User: How can a small protein grip a surface that mixes oily helical side chains with charged ones? The target is a LuxR family two-component transcriptional regulator.

Target sequence: MKTVPPIRILIADDHLVFRLGIRSLLQAEPGIDVVGEAATGERAIELYRQLSPDVLLLDLRMPQGGGIHVVQQVKKFAPEAKILVLTSYEVEEEIYQILQAGARGYALKDIDRTQLVEALRRIHAGEKWIVPTIANRIAERAQRPPLTAREIEVLRLLVRGLTNREIAGVLQIADSTIKNHVNNIISKLDVSDRTEAVAYSLSRGIIAMDDL

Starting binder: SREEKIKEGEKKGEEILDELSPKIPPEKRENFKKFGKPILKATMALINLLKEAGDINSDEFEEELKEDLLKEPPDSSIKQDRFFIKNLQEIFQ

Structure prediction before any mutation:
Amino acid sequence: MKTVPPIRILIADDHLVFRLGIRSLLQAEPGIDVVGEAATGERAIELYRQLSPDVLLLDLRMPQGGGIHVVQQVKKFAPEAKILVLTSYEVEEEIYQILQAGARGYALKDIDRTQLVEALRRIHAGEKWIVPTIANRIAERAQRPPLTAREIEVLRLLVRGLTNREIAGVLQIADSTIKNHVNNIISKLDVSDRTEAVAYSLSRGIIAMDDL
Amino acid sequence: SREEKIKEGEKKGEEILDELSPKIPPEKRENFKKFGKPILKATMALINLLKEAGDINSDEFEEELKEDLLKEPPDSSIKQDRFFIKNLQEIFQ
């Protein structure tokens, strides 16, 4: 008879219905034990330190510290931490950043129950869990050349609604140089035009509204 | 009994639905009543079962539930709401 200690899970999610549902499903699963729950990022970090769970099941967007911040802080004192992110949102830049911060897995909250249990077991065993559609988008993001510092400056001004001439005046450079920067931004973001570049940068978190 | 705790929770869930409905924006109220009813009934039944087992302190959970539902009323397009509904049978095992 195999005597393997249960996988100890910490759940961090600010949605009570989802958190309680996940707790009940996982507590019924052989070999899994939910050792704690957190509704905020700061509480998740505190409980991780106190409980030393085997896997952190982490929502990306919570009050008092979002998921990227939680991964970064936990990795500082537990570099081997095994973190599976579940989220309602497919935002490419957030996916890229959470994996770069050290999360071992990333999936959407409508994941099948059987796949959730499998993901937790694989993450615990040291494997990664990234569904193929997400993995393809991350591979494409990783190949995209980064925006330069000047292109980010131009993009911020585009998001504020400035025309190329206005941007040229603010940055003290030629109109034609701004046009080239805008074209490079459009190309690098793989969008069709200026309007899409603005929408893309806000929706993907490249430019945060509070940066404006 | 377990069945009694489930029925008590479901009744409480319906009471909360009625309490919160007037507070939901009018344009979201029909969806709230349609999709929120099974969620509220199941969640309060689950809270009652977990409370009886000593697994949770229920007082904060009911208020947290009300706050969450007012902030984001249930909708079939919301992934966490779909997950909960899809797995109700296993949640109540």

Expert: It has to cover the target's Leu16, Val17, Phe18, Leu20 and Leu25 while accommodating charges such as Arg19, Arg23 and Asp110. Every structure and outcome here is computed, and none is measured. Each trial swaps binder residues in the reference, the best design so far.

User: Could glutamate in place of Pro26, valine in place of Ile39, phenylalanine in place of Asp55 and glutamine in place of Asn87 strengthen binding?

Expert: No, predicted binding falls sharply, leaving no reliable pose. In the reference, Ile39 touches the target's Val17, Asn87 its Leu25, and the backbone of Asp55 hydrogen-bonds to its Arg23. Pro26 has no steady partner. No single swap can be blamed.

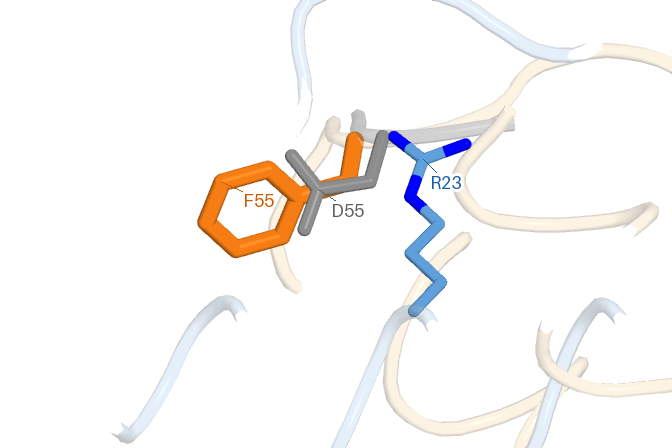
Phenylalanine in place of Asp55, overlaid on the earlier pose near Arg23, with the old side chain gray, the new orange and target residues blue. Each close-up shows one of several predicted models, with close polar atoms joined by dashes; some don't hold up in repeat predictions, and the text doesn't count them.

User: Evaluate glutamate in place of Asp55 with tyrosine in place of Phe61.

Expert: Predicted affinity increases, and this becomes the reference. Tyr61 keeps a ring against the target's Leu16 and Leu20 and adds a hydrogen bond to its Glu37, a plausible benefit of the hydroxyl. Glu55 retains the backbone bond to the target's Arg23, and binder Leu65 now reaches Leu16.

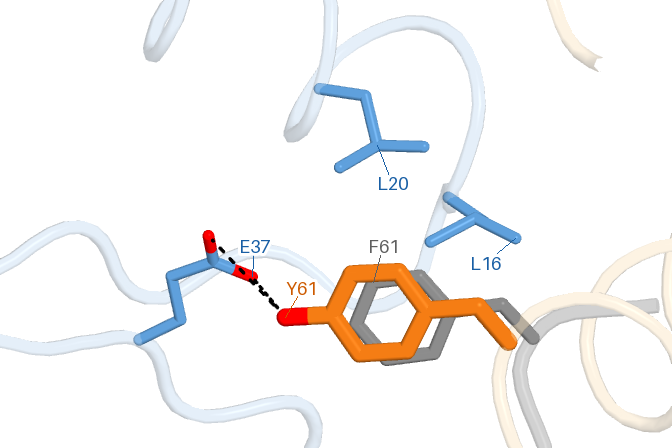
Tyrosine in place of Phe61, with the target's Leu16, Leu20 and Glu37.

User: Is phenylalanine in place of Leu46, with methionine in place of Phe83, a neutral change?

Expert: No, it is predicted to be detrimental. Phe46 meets the target's Leu20 and Ser24 as leucine does. Met83 leaves the target's Phe18, Ile22 and Leu25 for Asp110, an unlikely partner for an oily chain. Either swap could be responsible.

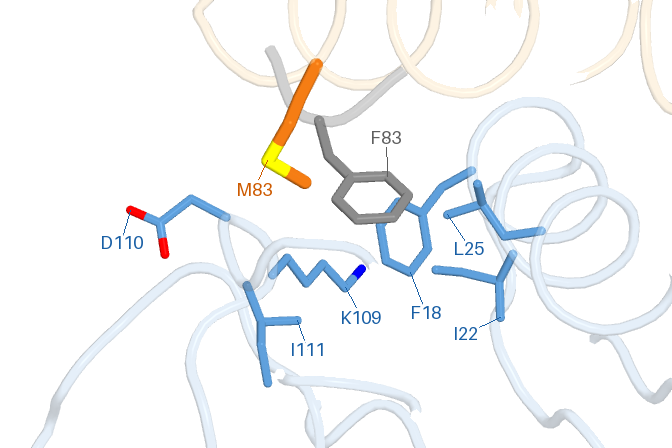
Methionine in place of Phe83, with the target's Phe18, Ile22, Leu25 and Asp110.

User: Does leucine in place of Gln80, with tyrosine in place of Phe84, raise, lower or preserve binding?

Expert: It lowers predicted binding greatly, and the pose becomes uncertain. Gln80 hydrogen-bonds to the target's His15 and Ser88, which a leucine side chain cannot do. Phe84 lies against the target's Val17 and Gly21, where an added hydroxyl may fit poorly.

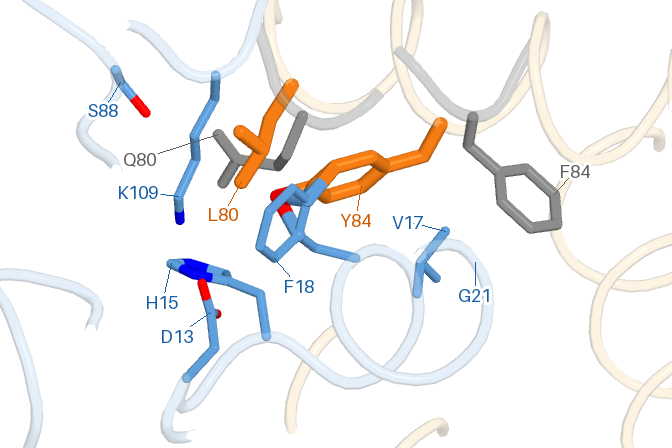
Leucine in place of Gln80 and tyrosine in place of Phe84, near the target's His15, Val17, Gly21 and Ser88.

User: Classify glutamine in place of both Thr43 and Lys79: enhancing, neutral or detrimental?

Expert: Strongly detrimental in the model, with no dependable complex. Thr43 only grazes the target's Val17 and Leu20, while Lys79 lies along its Ser88, Leu108 and Asp110. Crowding at 43 or losing a positive charge near Asp110 might matter.

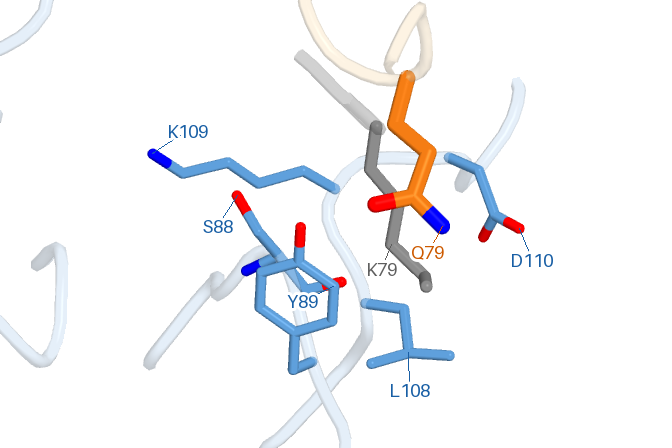
Glutamine in place of Lys79, with the target's Ser88, Leu108 and Asp110.

User: Does binding survive leucine in place of Gln80 and tyrosine in place of Phe83 intact?

Expert: No, it is expected to weaken greatly, with no credible placement. Tyrosine adds a hydroxyl to a ring that sits among the target's oily Phe18, Ile22 and Leu25. Leucine again removes Gln80's hydrogen-bonding amide, making it a recurring suspect, though never tested alone.

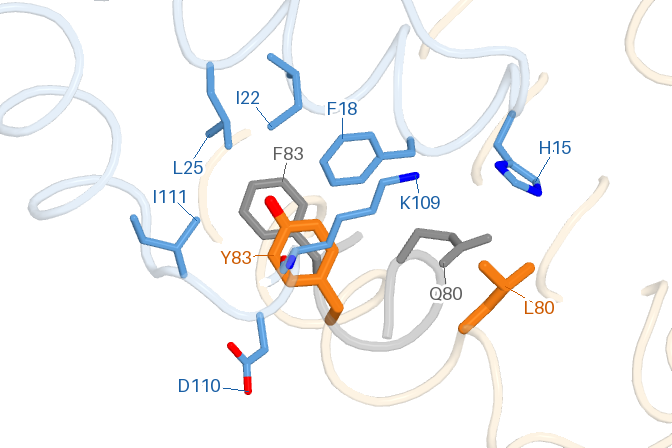
Tyrosine in place of Phe83 and leucine in place of Gln80, near the target's His15, Phe18, Ile22 and Leu25.

User: Could leucine in place of Glu55 and aspartate in place of Glu64 boost binding?

Expert: No, they likely reduce it. Leu55 keeps the backbone bond to the target's Arg23 and adds contact with Gln27. Asp64 loses the salt bridge to the target's Arg19 and only brushes Leu16. It has the same charge as glutamate but is one carbon shorter, so reach seems important.

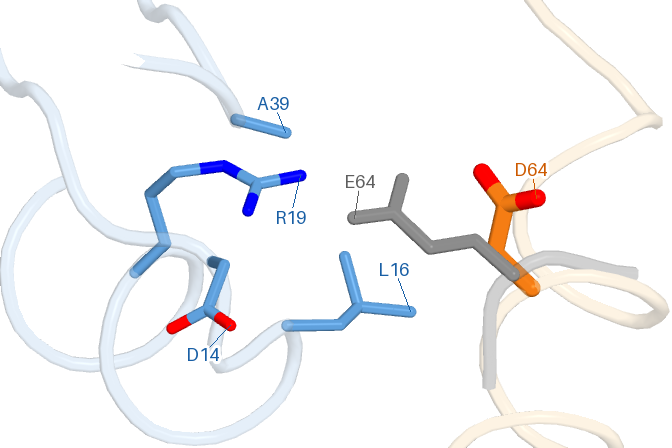
Aspartate in place of Glu64, with the target's Leu16 and Arg19.

User: Evaluate methionine in place of both Glu64 and Asp68, serine in place of Gln80 and threonine in place of Phe83.

Expert: Predicted affinity drops steeply, and no pose is trustworthy. The methionines remove the acids that bond to the target's Arg19 and Leu16 backbone. Serine and threonine shorten two side chains that meet its Phe18. These effects cannot be separated.

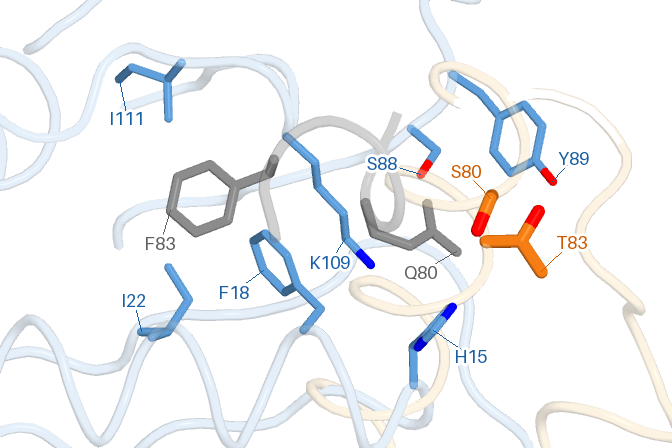
Serine in place of Gln80 and threonine in place of Phe83, overlaid on the earlier pose near the target's His15, Phe18 and Ile22.

User: Is phenylalanine in place of Glu55, with glutamine in place of Asn87, neutral?

Expert: No, it is computed to be highly detrimental, leaving the docking unresolved. Both residues also appear in the first trial, so at least one seems poorly tolerated: perhaps the bulky ring beside the target's Arg23, or the longer amide against its Leu25.

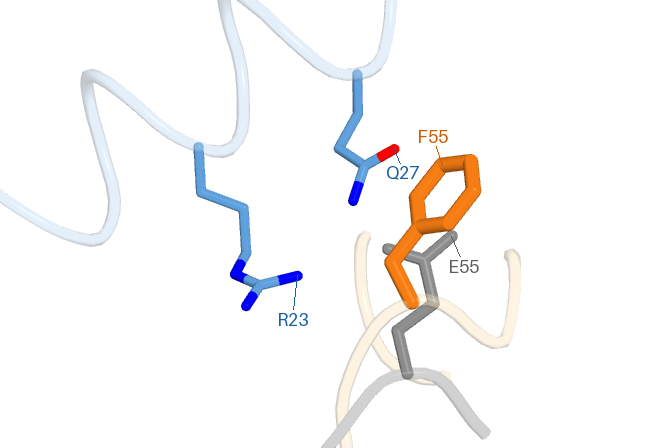
Phenylalanine in place of Glu55, with the target's Arg23 and Gln27.

User: Indicate what histidine in place of Glu64 and asparagine in place of Phe84 do to binding.

Expert: They lower it greatly in the prediction, which finds no convincing arrangement. Histidine lacks the negative charge that pairs with the target's Arg19, and asparagine offers little oily surface to its Val17. Either loss could be costly.

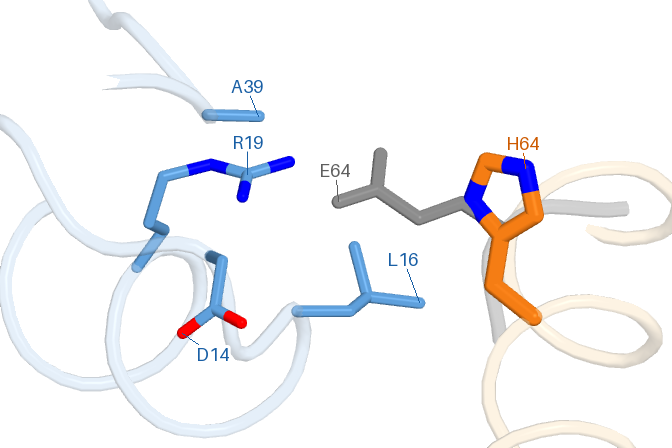
Histidine in place of Glu64, with the target's Leu16 and Arg19.

User: How would you classify glutamine in place of Phe83 with methionine in place of Phe84?

Expert: As enhancing in the model, and this becomes the reference. Gln83 leaves the oily patch for the target's Asp110, Ile111 and Asp112, a largely polar stretch that may suit an amide. Flexible Met84 keeps the target's Val17 and trades Gly21 for His15 and Phe18, perhaps covering for the departed Phe83 ring. The credit belongs to the pair.

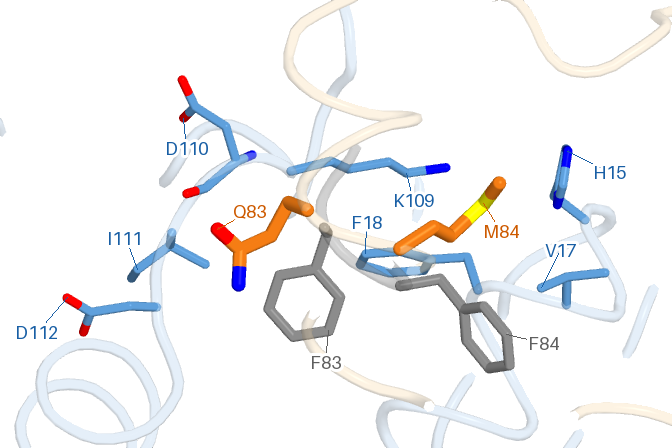
Glutamine in place of Phe83 and methionine in place of Phe84, with the target's His15, Val17, Phe18, Asp110 and Asp112.

User: Does binding survive tyrosine in place of Ile47, leucine in place of Gln83, and glutamine in place of both Glu55 and Glu90?

Expert: No, predicted binding weakens greatly. Tyr47 loses isoleucine's contact with the target's Leu20, and Leu83 retains only Asp110. In this reference, Glu55 and Glu90 form salt bridges to the target's Arg23 and Arg113, and the uncharged glutamines give up both.

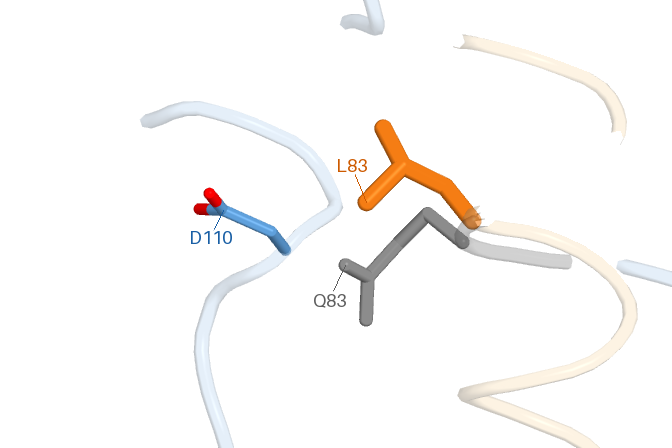
Leucine in place of Gln83 beside the target's Asp110, with the old binder overlaid on the new pose.

User: Could glycine in place of Leu46, arginine in place of Glu55, glutamate in place of Leu65 and leucine in place of Glu90 improve binding?

Expert: No, they likely reduce it severely, and no firm pose emerges. The acids facing the target's Arg23 and Arg113 disappear, and a charge replaces an oily contact with its Leu16. Glycine, beside the target's Leu20 and Ser24, may also loosen the binder's helix.

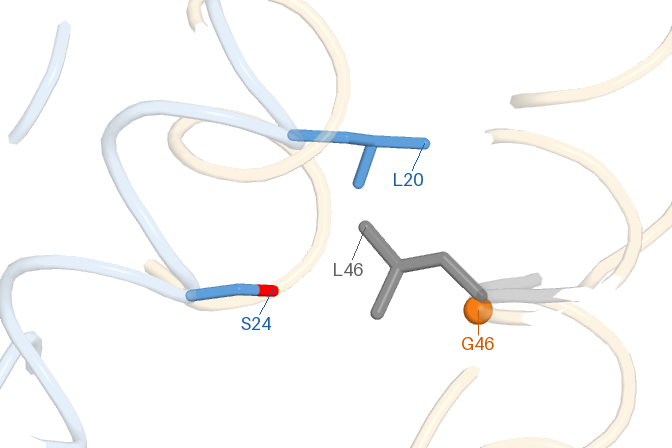
Glycine in place of Leu46, overlaid on the earlier pose near the target's Leu20 and Ser24.

User: Evaluate asparagine in place of Asp81 with phenylalanine in place of Met84.

Expert: Computed affinity decreases sharply, with the binder's position in doubt. Asp81 has no steady target contact, while Met84 meets the target's His15, Val17 and Phe18. Earlier references accommodate Phe84, so the ring may depend on its neighbor at 83, or Asp81 may matter indirectly.

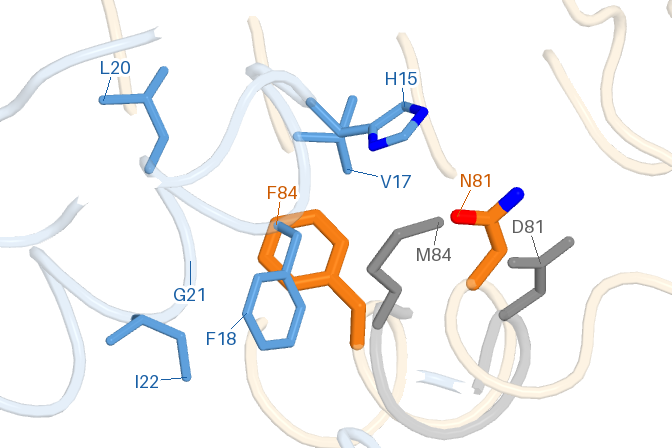
Phenylalanine in place of Met84 and asparagine in place of Asp81, near the target's His15, Val17 and Phe18.

User: Is aspartate in place of Leu46, with phenylalanine in place of Tyr61, neutral?

Expert: No, it is predicted to be very detrimental, with no settled pose. Phe61 cannot hydrogen-bond to the target's Glu37, although the starting design docks with that residue. Aspartate may be the greater burden, putting a charge beside the target's oily Leu20.

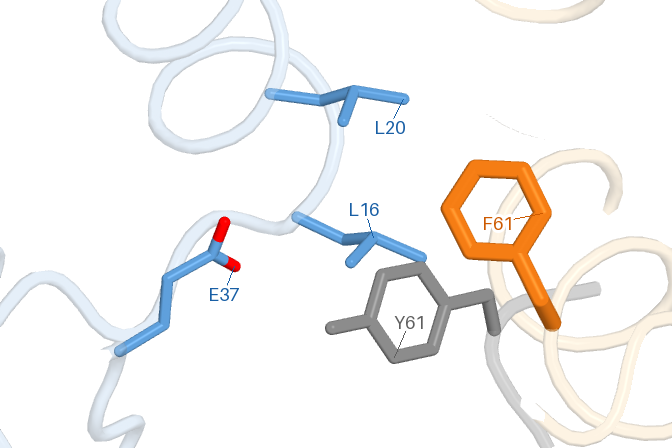
Phenylalanine in place of Tyr61, with the target's Leu16, Leu20 and Glu37.

User: Do alanine in place of Leu46, asparagine in place of Glu72, serine in place of Ile78 and leucine in place of Ile91 raise, lower or preserve binding?

Expert: They raise predicted binding, giving a new reference. Ala46 only skims the target's Ser24, while binder Leu50 gains the target's Arg23 and Gln27, and binder Ile56 gains Arg23. Leu91 keeps the target's Ser24 and trades Gly21 and Leu25 for Gln27. Asn72 and Ser78 make no lasting contacts, and binder Asp68 loses its bond to the target's Leu16. The smaller alanine may let the helices resettle, but no swap is isolated.

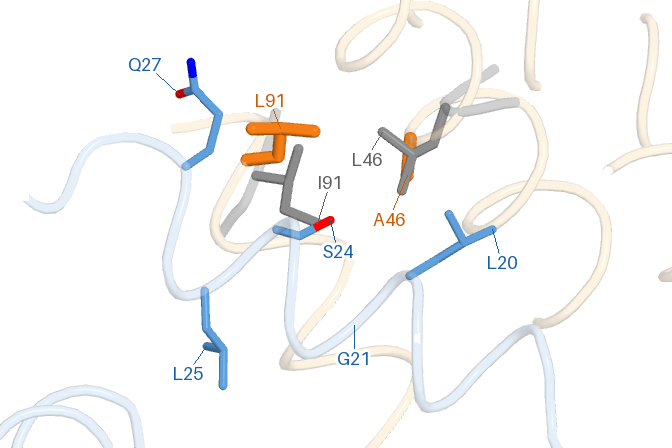
Leucine in place of Ile91 and alanine in place of Leu46, with the target's Leu20, Ser24, Leu25 and Gln27.

User: Classify methionine in place of Leu50, serine in place of Ala53, glutamine in place of Glu55 and tyrosine in place of Leu91.

Expert: Strongly detrimental, by prediction. Met50 keeps the target's Arg23 but shifts from Gln27 to Leu20 and Ser24. Gln55 trades its backbone bond to Arg23 for a hydrogen bond to Gln27, which Ser53 no longer reaches. Tyr91 keeps leucine's partners. These contacts do not explain so large a drop.

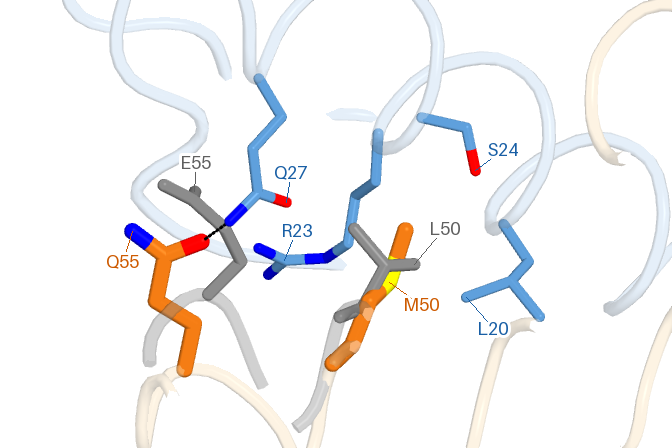
Methionine in place of Leu50 and glutamine in place of Glu55, with the target's Leu20, Arg23, Ser24 and Gln27.

User: Does binding survive arginine in place of Glu55 and lysine in place of Glu64 intact?

Expert: No, modelled binding weakens greatly. Arg55 leaves the target's Arg23 and Gln27 for a salt bridge with Asp33. Lys64 still touches the target's Leu16 but loses the bridge to Arg19. Both charge reversals plausibly bring repulsion from the target's arginines.

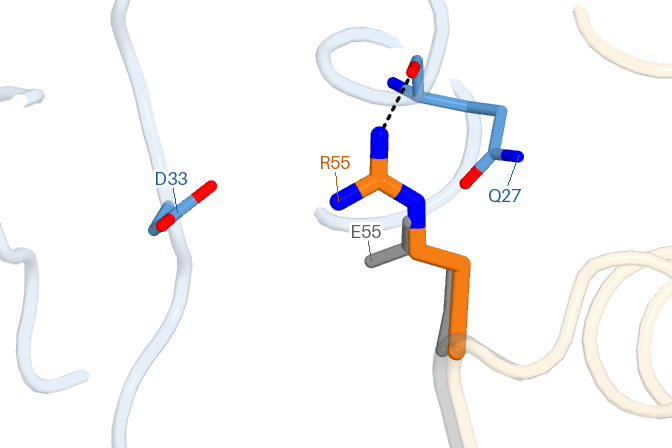
Arginine in place of Glu55, with the target's Gln27 and Asp33.

User: Which design comes out best overall?

Expert: The one carrying Ala46, Glu55, Tyr61, Asn72, Ser78, Gln83, Met84 and Leu91. It is predicted to bind far better than the start, with a confidently modelled interface.

Its sequence: SREEKIKEGEKKGEEILDELSPKIPPEKRENFKKFGKPILKATMAAINLLKEAGEINSDEYEEELKEDLLKNPPDSSSKQDRQMIKNLQELFQ

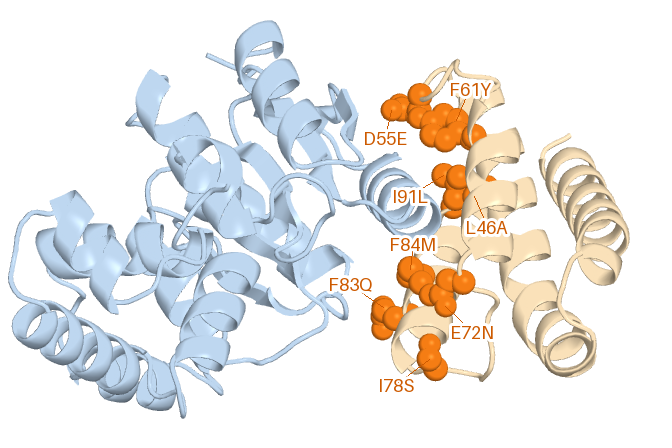
The final complex, with the target pale blue, the binder pale orange and side chains that differ from the start as orange spheres.

User: What does this target want from a binder?

Expert: The predictions favor a nonpolar center: binder Ile47 and Leu88 on the target's Leu20, flexible Met84 on its Val17 and Phe18, and Tyr61 covering its Leu16 and Leu20 while bonding to Glu37. Around that, they favor binder glutamates at 55, 64 and 90, facing the target's Arg23, Arg19 and Arg113. Binder Gln83 suits the target's Asp110, Asn87 lies on its Leu25, and leucines at 50 and 91 meet its Gln27. Small alanine fits at binder position 46.

They disfavor shortening Glu64, neutralizing or reversing those glutamates, putting charge against the oily center, and replacing binder Gln80. Because the swaps come in groups, these preferences are inferences from combinations.